Nanobody recognition of a Micromonospora flavin reductase

Target, flavin reductase from Micromonospora (possibly a single domain): MPKPSPHPDQPRPLAQPGRPAVTTHHPIKPDWTCGGCAGEWPCQTRRRELRAEYDRAPVSLALYLAAQLVDAAQDLAHVPAGHLHYRFLGGTR

Starting nanobody, numbered sequentially along its chain: QVQLQESGGGTVQPGGSLKLSCSAAPEIYERVSAMGWFRQAPGQEREFVAGIFLYSRVTYYADSVKGRFTISRDNAMNAVYLQMNSVKAEDTAVYYCAAVRYSDGNTDPSDFDYWGQGTQVTVSS

Co-folded model of the target and the binder:
């Protein structure tokens, strides 16, 4: 097994572009409401922002939202798992 | 076969109030994650009015009704309500109750799984 593995000259593996200066649509824990619109996070605005940030990188977007789902599941244990999964990963736009 | 049933429609004067109710069959109420109200005026497309996520109790509204209408729920009655205050002529429509098994907060009518038959609200001067 090769041992010396400096970080390869890997391309930016993150599908996140440089962040715009401001977004207010962040999750407010532990209720996981949106800080910008007070709806459920992720809200429809945040979904549009994230789709733009992860343009042509749907797997990276799904991984980001899956990490948020794991975090949210600790706070929202009363929500059935299928409903919570769809909330984070299921939507179509 | 009626899975959602609206009631409370009628005629109301501008500036008045009206409360709509929607009851759900128990097997529907237990499986849906969100319920809400849409409306359709003659010659118009069905448009979203208000919704509530049943597990978080978070409510959301169309801009045209925000501050005037309030959606709420009653788990004991398997029901949601739309309190309509300060009604206007443009609120005249058939109001439909809707519910969805899995919701991401989308307000497109095509994403809702269950619908009532509608109840008429008429705002007349």
């Amino acid at each position: 097994m090769p041992k010396p593995s400096p970080h390869p000259d890997q391309p930016r593996p993150l599908a996140q572009p440089g962040r715009p200066a401001v977004t207010t649509h962040h999750p407010i824990k532990p209720d996981w409401t949106c800080g910008g619109c007070a709806g459920e996070w992720p809200c429809q605005t945040r979904r549009r922002e994230l789709r733009a940030e992860y343009d042509r990188a749907p797997v990276s977007l799904a991984l980001y939202l899956a990490a948020q789902l794991v975090d949210a599941a600790q706070d929202l244990a009363h929500v059935p798992a299928g409903h919570l999964h769809y909330r984070f990963l299921g939507g179509t736009r | 076969q009626v899975q959602l049933q609206e009631s409370g429609g009628g005629t109301v004067q501008p500036g008045g109030s009206l409360k709509l109710s929607c009851s759900a069959a128990p097997e529907i109420y237990e499986r849906v994650s969100a319920m809400g109200w849409f409306r359709q005026a003659p010659g118009q497309e069905r448009e979203f009015v208000a919704g509530i996520f049943l597990y978080s109790r978070v409510t959301y509204y169309a801009d045209s009704v925000k501050g005037r209408f309030t959606i709420s729920r009653d788990n004991a009655m398997n029901a949601v309500y739309l309190q309509m205050n300060s009604v206007k002529a443009e609120d005249t429509a058939v109001y439909y109750c809707a519910a969805v098994r899995y919701s991401d907060g989308n307000t497109d009518p095509s994403d809702f799984d269950y619908w009532g038959q509608g109840t008429q609200v008429t705002v007349s001067s």

All structures and binding effects described here are computed predictions, and none is an experimental finding.

1. The R101K change seems to do nothing to predicted binding. The nanobody's R101, in CDR3, only grazes target H83, and lysine does the same. Both side chains are long and positively charged, and so marginal a contact probably offers little to distinguish them. The starting design remains the parent sequence.

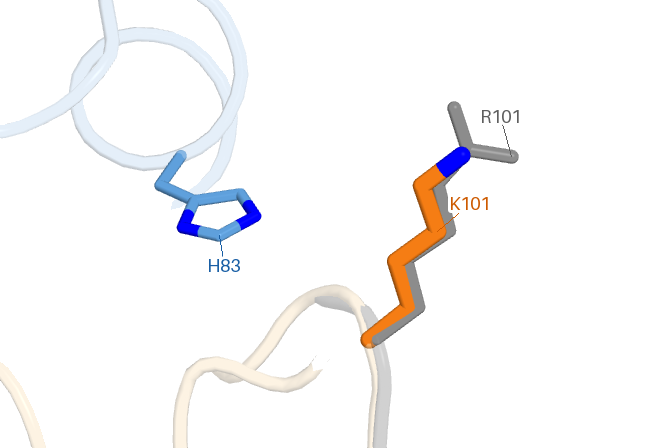
R101K beside target H83, with the old side chain in gray, the new one in orange and target residues in blue. The close-ups each come from a single predicted structure, whose polar contacts are dashed; the text goes by what most predictions agree on, which may be fewer bonds.

2. Under Y55R, predicted affinity for the target goes down. In the parent sequence, this CDR2 tyrosine rests against target P80 and H83, whereas the mutant has no reliable docked structure. Aromatic rings pair well with proline and histidine, and a flexible, charged arginine is probably a poor substitute on that surface. Y55 is retained.

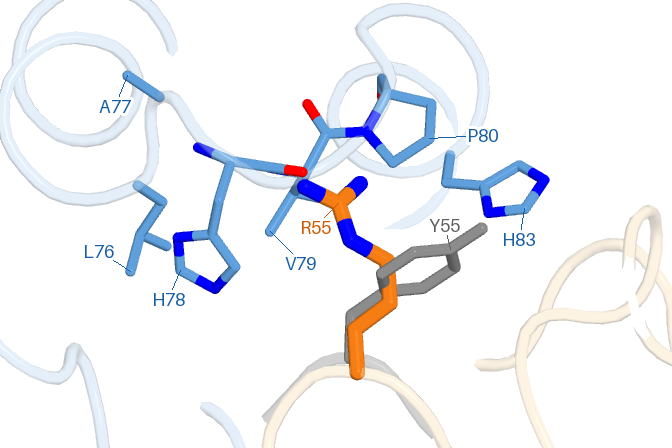
Y55R overlaid on the parent pose, near target V79, P80 and H83.

3. Predicted binding strength for the D104G variant is lower than for the parent sequence. D104, in CDR3, hydrogen-bonds through its backbone to target Q44 and R47 and lies against R47 and G91. With glycine, the nanobody cannot be placed with confidence. Glycine still has the backbone groups, so the likely cost is lost side-chain packing or a looser loop. The mutation is discarded.

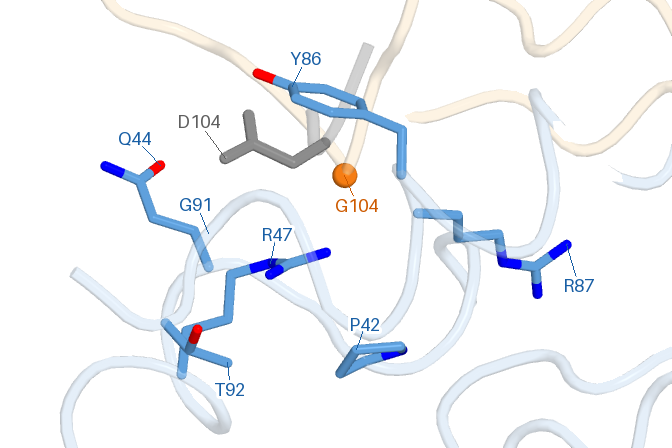
D104G with target Q44, R47, Y86, R87 and G91.

4. The N106S change appears to leave modelled binding about where it was. Asparagine at this CDR3 position makes only glancing contact with target Q44, as does serine. The site seems peripheral enough to accept either small polar residue, and the parent sequence is unchanged.

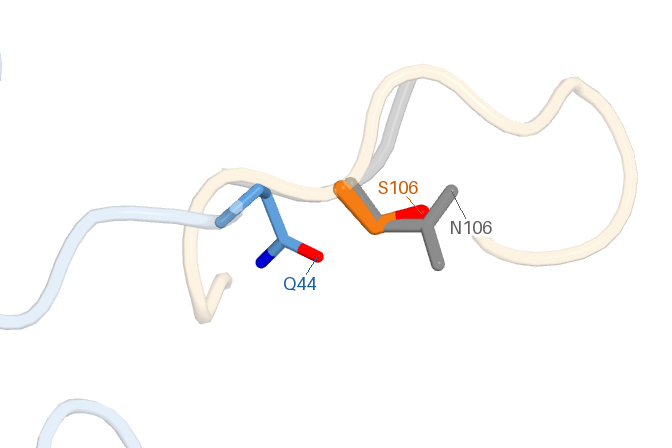
N106S beside target Q44.

5. Under Y102N, computed affinity falls. The CDR3 tyrosine lies across G82, H83 and Y86 on a target helix, and no dependable binding mode emerges once it is replaced. Since glycine has no side chain, G82 plausibly leaves room for a ring to settle close to the helix. Asparagine is probably too small and polar to cover this patch, and Y102 stays.

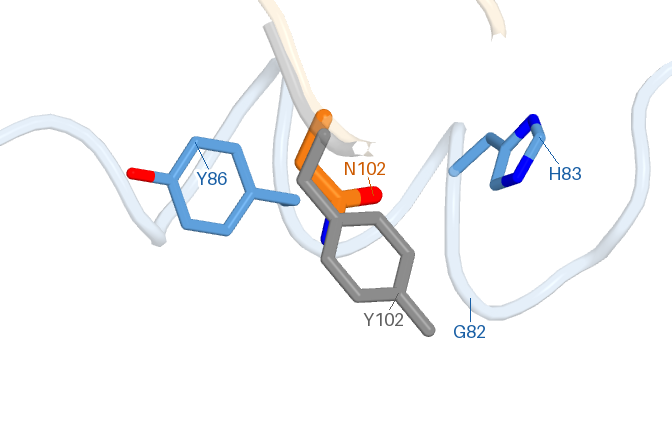
Y102N superposed on the parent pose, with target G82, H83 and Y86.

6. The G105P variant is expected to bind more weakly than the parent sequence. G105, in CDR3, scarcely meets target Q44, yet the proline mutant has no well-defined position on the target. Direct contacts do not explain the loss. Proline restricts the backbone and removes its amide hydrogen, which may disturb the loop beside the nanobody's D104. Glycine is kept.

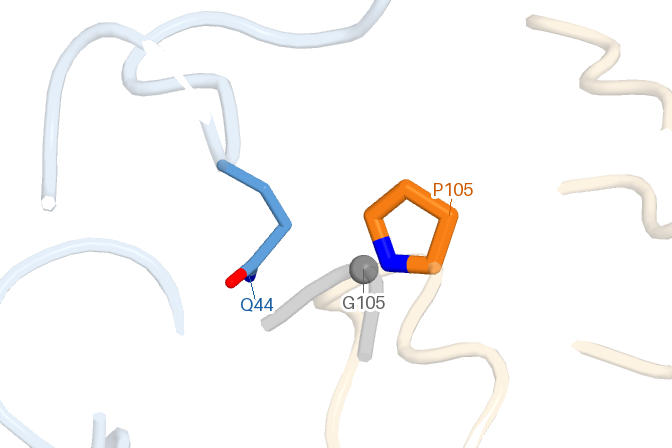
G105P placed on the parent pose, beside target Q44.

7. The G105A change seems to hurt predicted binding. Only a methyl group is added where glycine brushed target Q44, but the docking again becomes uncertain. That so mild a substitution is unfavorable suggests that CDR3 uses a backbone shape most accessible to glycine. The parent sequence stands.

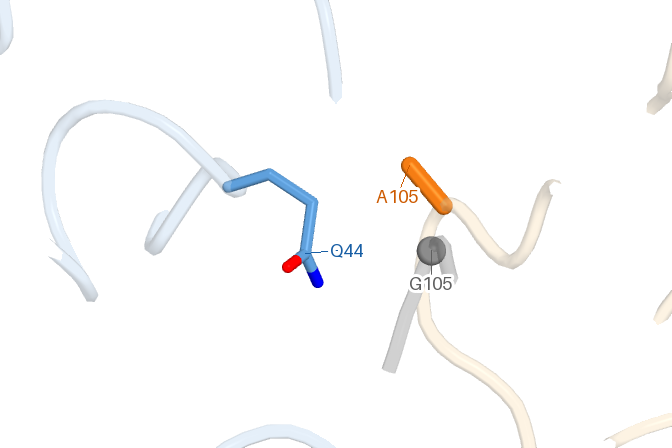
G105A overlaid on the parent pose, beside target Q44.

8. Under S33W, modelled affinity drops. The small CDR1 serine sits against target H83, while the tryptophan mutant yields no trustworthy complex. The fused rings of the indole may have the wrong shape for this site, or may present their polar group poorly, though no new contacts are available to confirm either idea. The mutation is not adopted.

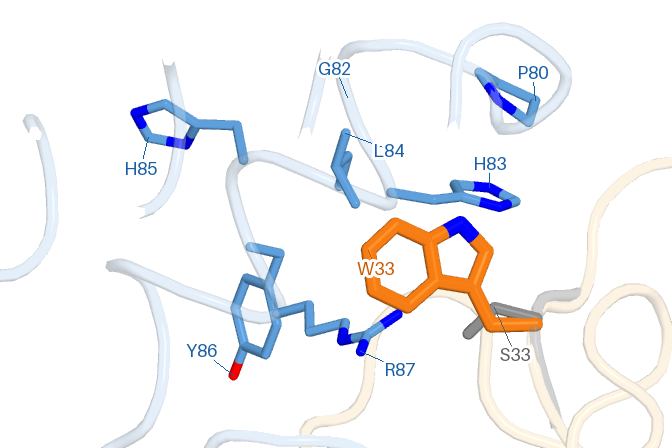
S33W superposed on the parent pose, near target P80, H83, Y86 and R87.

9. Predicted binding strength for the D104Q variant is higher than for the parent sequence. Glutamine keeps the backbone hydrogen bond to target Q44 and the packing against R47, but gives up the hydrogen bond to R47 and the contact with G91. It now lies against target Y86 and R87 and hydrogen-bonds to the backbone of Y86. Elsewhere, the nanobody's Y55 trades target H83 for V79.

An acid might seem the natural partner for a site lined with arginines. However, an amide can donate hydrogen bonds to backbone carbonyls, which a carboxylate cannot, and it is less costly to bury. These properties may account for the gain. The D104Q mutant becomes the parent sequence.

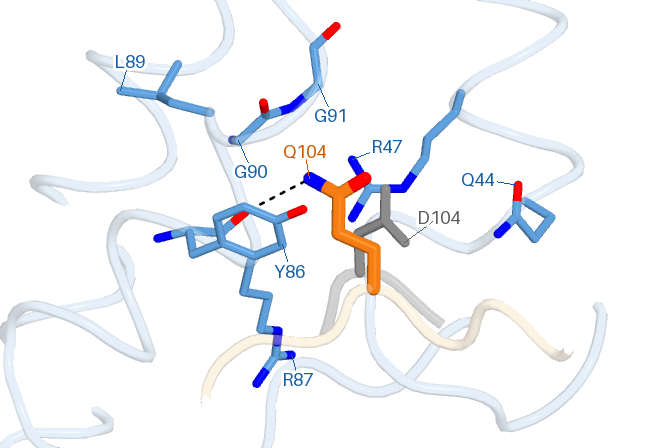
D104Q among target Q44, R47, Y86, R87 and G91.

10. The Y55F change is predicted to weaken binding. Phenylalanine preserves the packing against target V79 and P80 and also reaches H83, while the nanobody's Y102 loses touch with target G82. The deleted hydroxyl has no identified hydrogen bond, so the contacts explain the result only in part. A small shift in how the nanobody sits may be responsible. Tyrosine is retained.

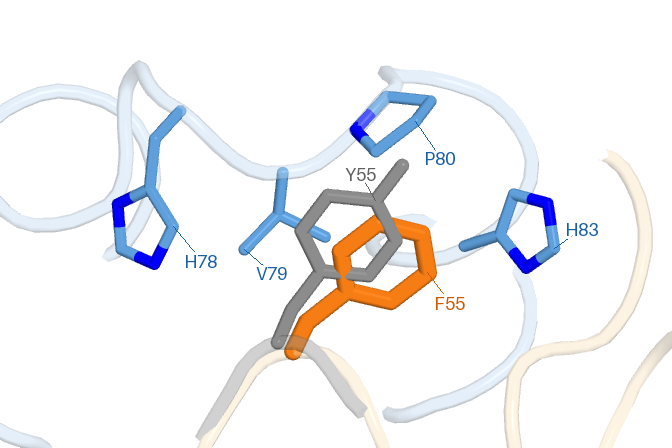
Y55F with target H78, V79, P80 and H83.

11. Under Q104S, predicted affinity goes down sharply. Glutamine packs against target R47, Y86 and R87 and hydrogen-bonds to Q44 and Y86, but the serine mutant has no credible docked arrangement. Serine is polar yet probably too short to span this site. Together with the glycine mutant, it suggests that position 104 needs some side-chain reach. The parent sequence keeps Q104.

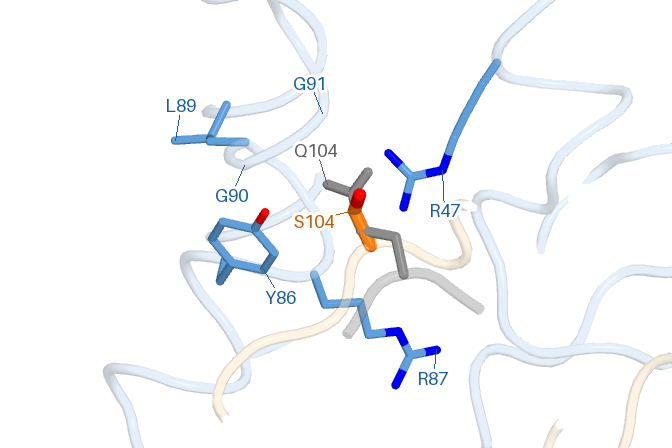
Q104S near target R47, Y86, R87 and G90.

12. Computed binding strength for the Y102T variant is far below that of the parent sequence. The ring that covered target G82, H83 and Y86 is gone, and the model no longer settles on a binding mode. Threonine offers a hydroxyl but, like asparagine, no broad flat face, which points to the ring as the important feature. The mutation is rejected.

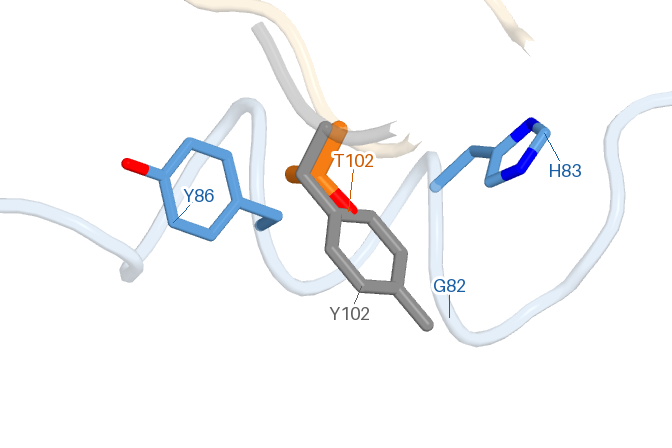
Y102T placed on the parent pose, with target G82, H83 and Y86.

13. The S33Y change seems to help predicted binding greatly. Where serine only rested against target H83, tyrosine packs against both H83 and E40 and hydrogen-bonds to E40 and R87. In addition, the nanobody's Y55 regains target H83, and its Q104 adds a hydrogen bond to the backbone of target R87.

A phenolic hydroxyl can both donate and accept, which suits it to bridging a glutamate and an arginine. Tryptophan, tested in an earlier parent sequence, lacks that group, so shape and polar placement probably matter more than bulk. S33Y is carried forward alongside Q104.

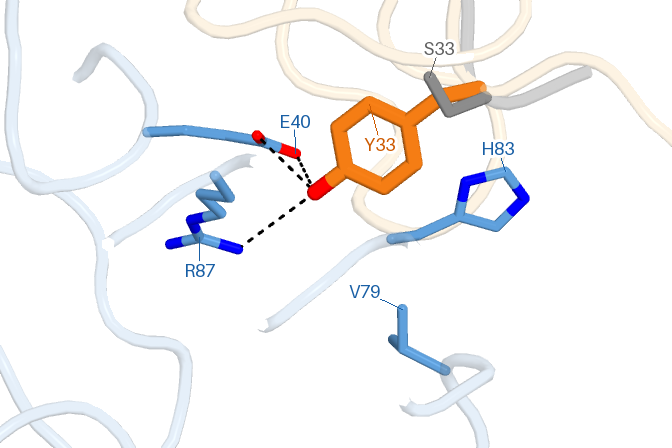
S33Y with target E40, V79, H83 and R87.

14. Under G105F, modelled affinity declines. Phenylalanine makes real contact with target Q44, which glycine hardly reached. The neighboring nanobody residue Q104, however, loses its backbone hydrogen bond to Q44 while gaining a hydrogen bond to target R47. The added packing apparently fails to pay for this rearrangement, consistent with a loop that prefers glycine. G105 stays.

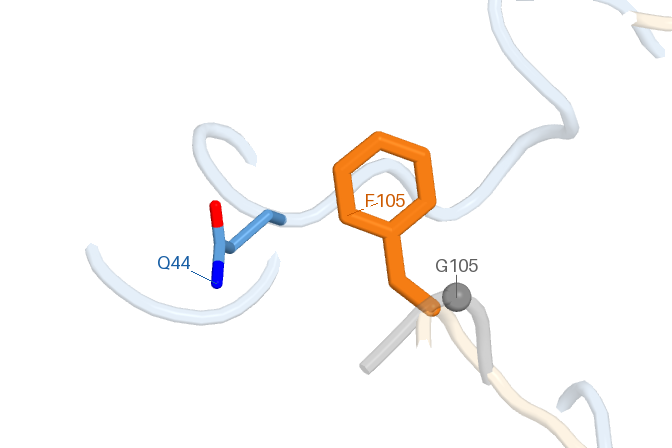
G105F beside target Q44.

15. The Q104N variant is predicted to bind more strongly than the parent sequence. Asparagine retains the backbone hydrogen bond to target Q44 and the packing against R47, Y86 and R87. It hydrogen-bonds to the backbone of target G90, in place of the backbones of Y86 and R87.

The contacts alone do not make the advantage obvious, although a shorter amide has less freedom to lose on binding and may fit with less strain. Asparagine is also close in size to the original aspartate, which suggests that the amide matters more than glutamine's extra length. N104 joins Y33 in the parent sequence.

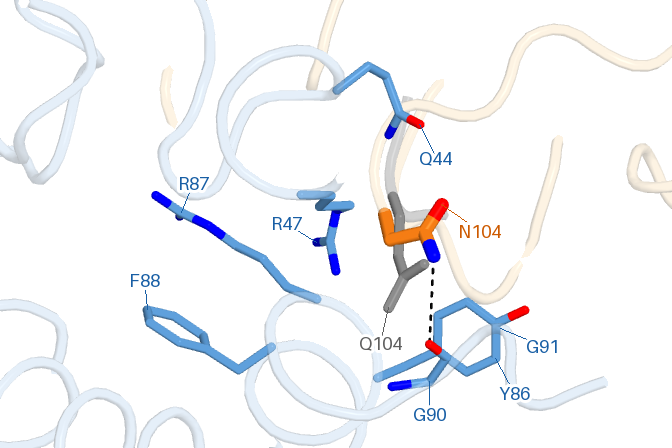
Q104N among target Q44, R47, Y86, R87 and G90.

16. The F53R change is expected to hurt binding severely. F53, in CDR2, lies against target E40, and the arginine mutant cannot be docked convincingly. A salt bridge might look attractive, but E40 already hydrogen-bonds to the nanobody's Y33 and S56. Arginine may upset that arrangement while removing the ring that shelters it. Phenylalanine is kept.

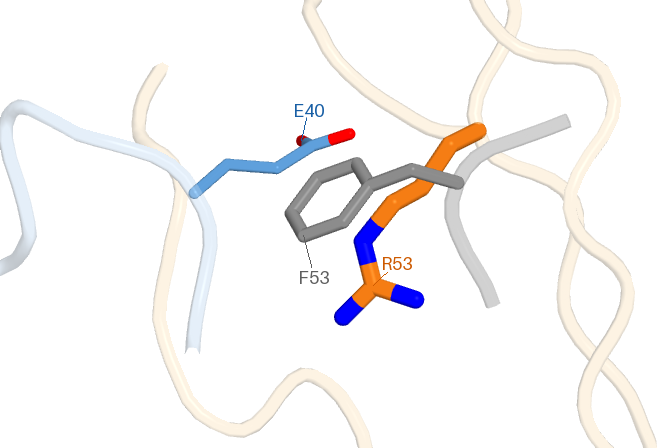
F53R beside target E40.

17. Under S56D, computed affinity falls steeply. This CDR2 serine touches target E40 and hydrogen-bonds to it, whereas the mutant's placement is unresolved. Aspartate replaces a hydrogen-bond donor with a negative charge next to another carboxylate, making repulsion a likely cause. The parent sequence retains S56.

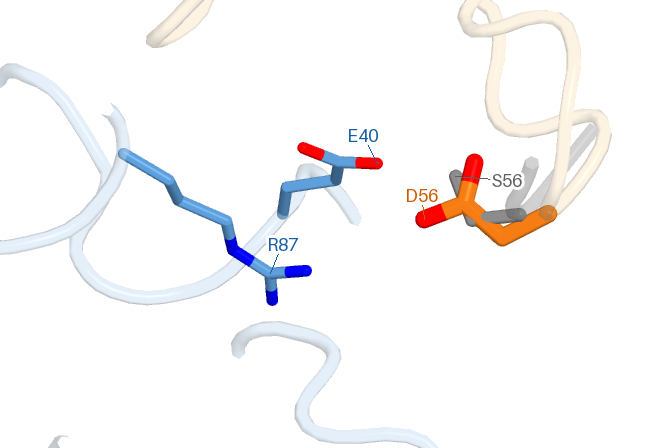
S56D overlaid on the parent pose, with target E40 and R87.

18. Predicted binding strength for the Y55V variant is much lower than for the parent sequence. Tyrosine spans target V79, P80 and H83, and no reliable complex is obtained with valine. A short, branched side chain probably cannot cover the same surface, so hydrophobicity alone seems insufficient. The mutation is discarded.

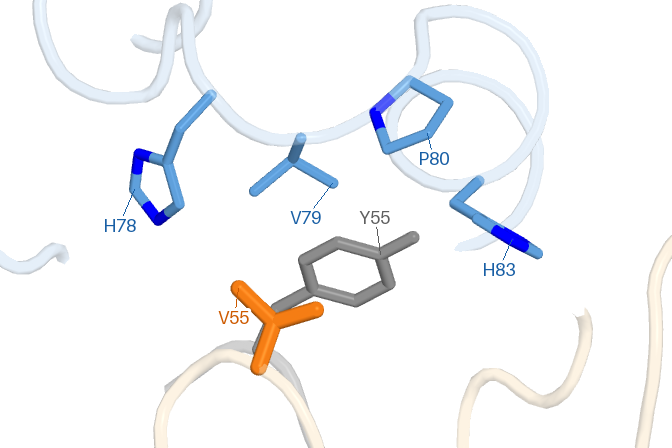
Y55V superposed on the parent pose, with target H78, V79, P80 and H83.

The best design overall is the parent sequence established by mutant 15, which differs from the start by S33Y and D104N. It has a confidently modelled interface and is predicted to bind far better than the starting nanobody.

Final sequence: QVQLQESGGGTVQPGGSLKLSCSAAPEIYERVYAMGWFRQAPGQEREFVAGIFLYSRVTYYADSVKGRFTISRDNAMNAVYLQMNSVKAEDTAVYYCAAVRYSNGNTDPSDFDYWGQGTQVTVSS

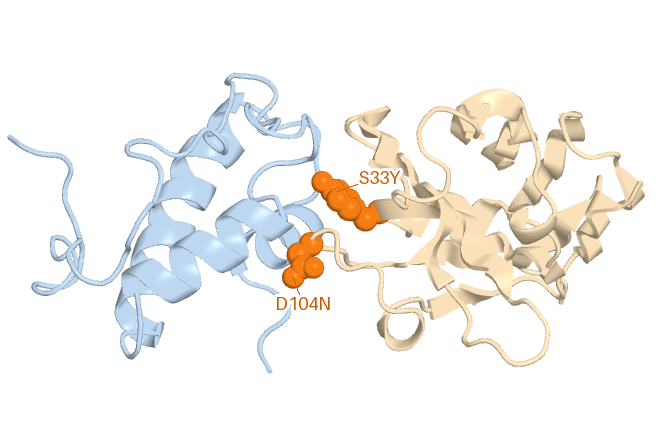
The whole final complex, with the target in pale blue, the nanobody in pale orange and the side chains that differ from the start as orange spheres.

The predictions favor a binder that surrounds target H83 with aromatic rings. Tyrosine is preferred at nanobody position 55, over target V79 and P80, and at 102, over target G82 and Y86. At 33, tyrosine adds a hydrogen-bonded bridge between target E40 and R87. Target E40 is otherwise served by uncharged nanobody residues: the ring of F53, the hydroxyl of S56 and the untested V58, which also touches target G39.

In CDR3, the models favor a neutral amide at 104, preferably asparagine, to pack among target R47, Y86 and R87 and bond to the target backbone, followed by glycine at 105. The nanobody's R101 makes a backbone hydrogen bond to target H83 in the final model, but positions 101 and 106 each tolerated a conservative mutation in the starting design.

The predictions argue against arginine at 53 or 55, an acid at 56, tryptophan at 33, small residues at 55 or 102, glycine or serine at 104, and replacing G105. Even removing the hydroxyl of Y55 carries a predicted cost.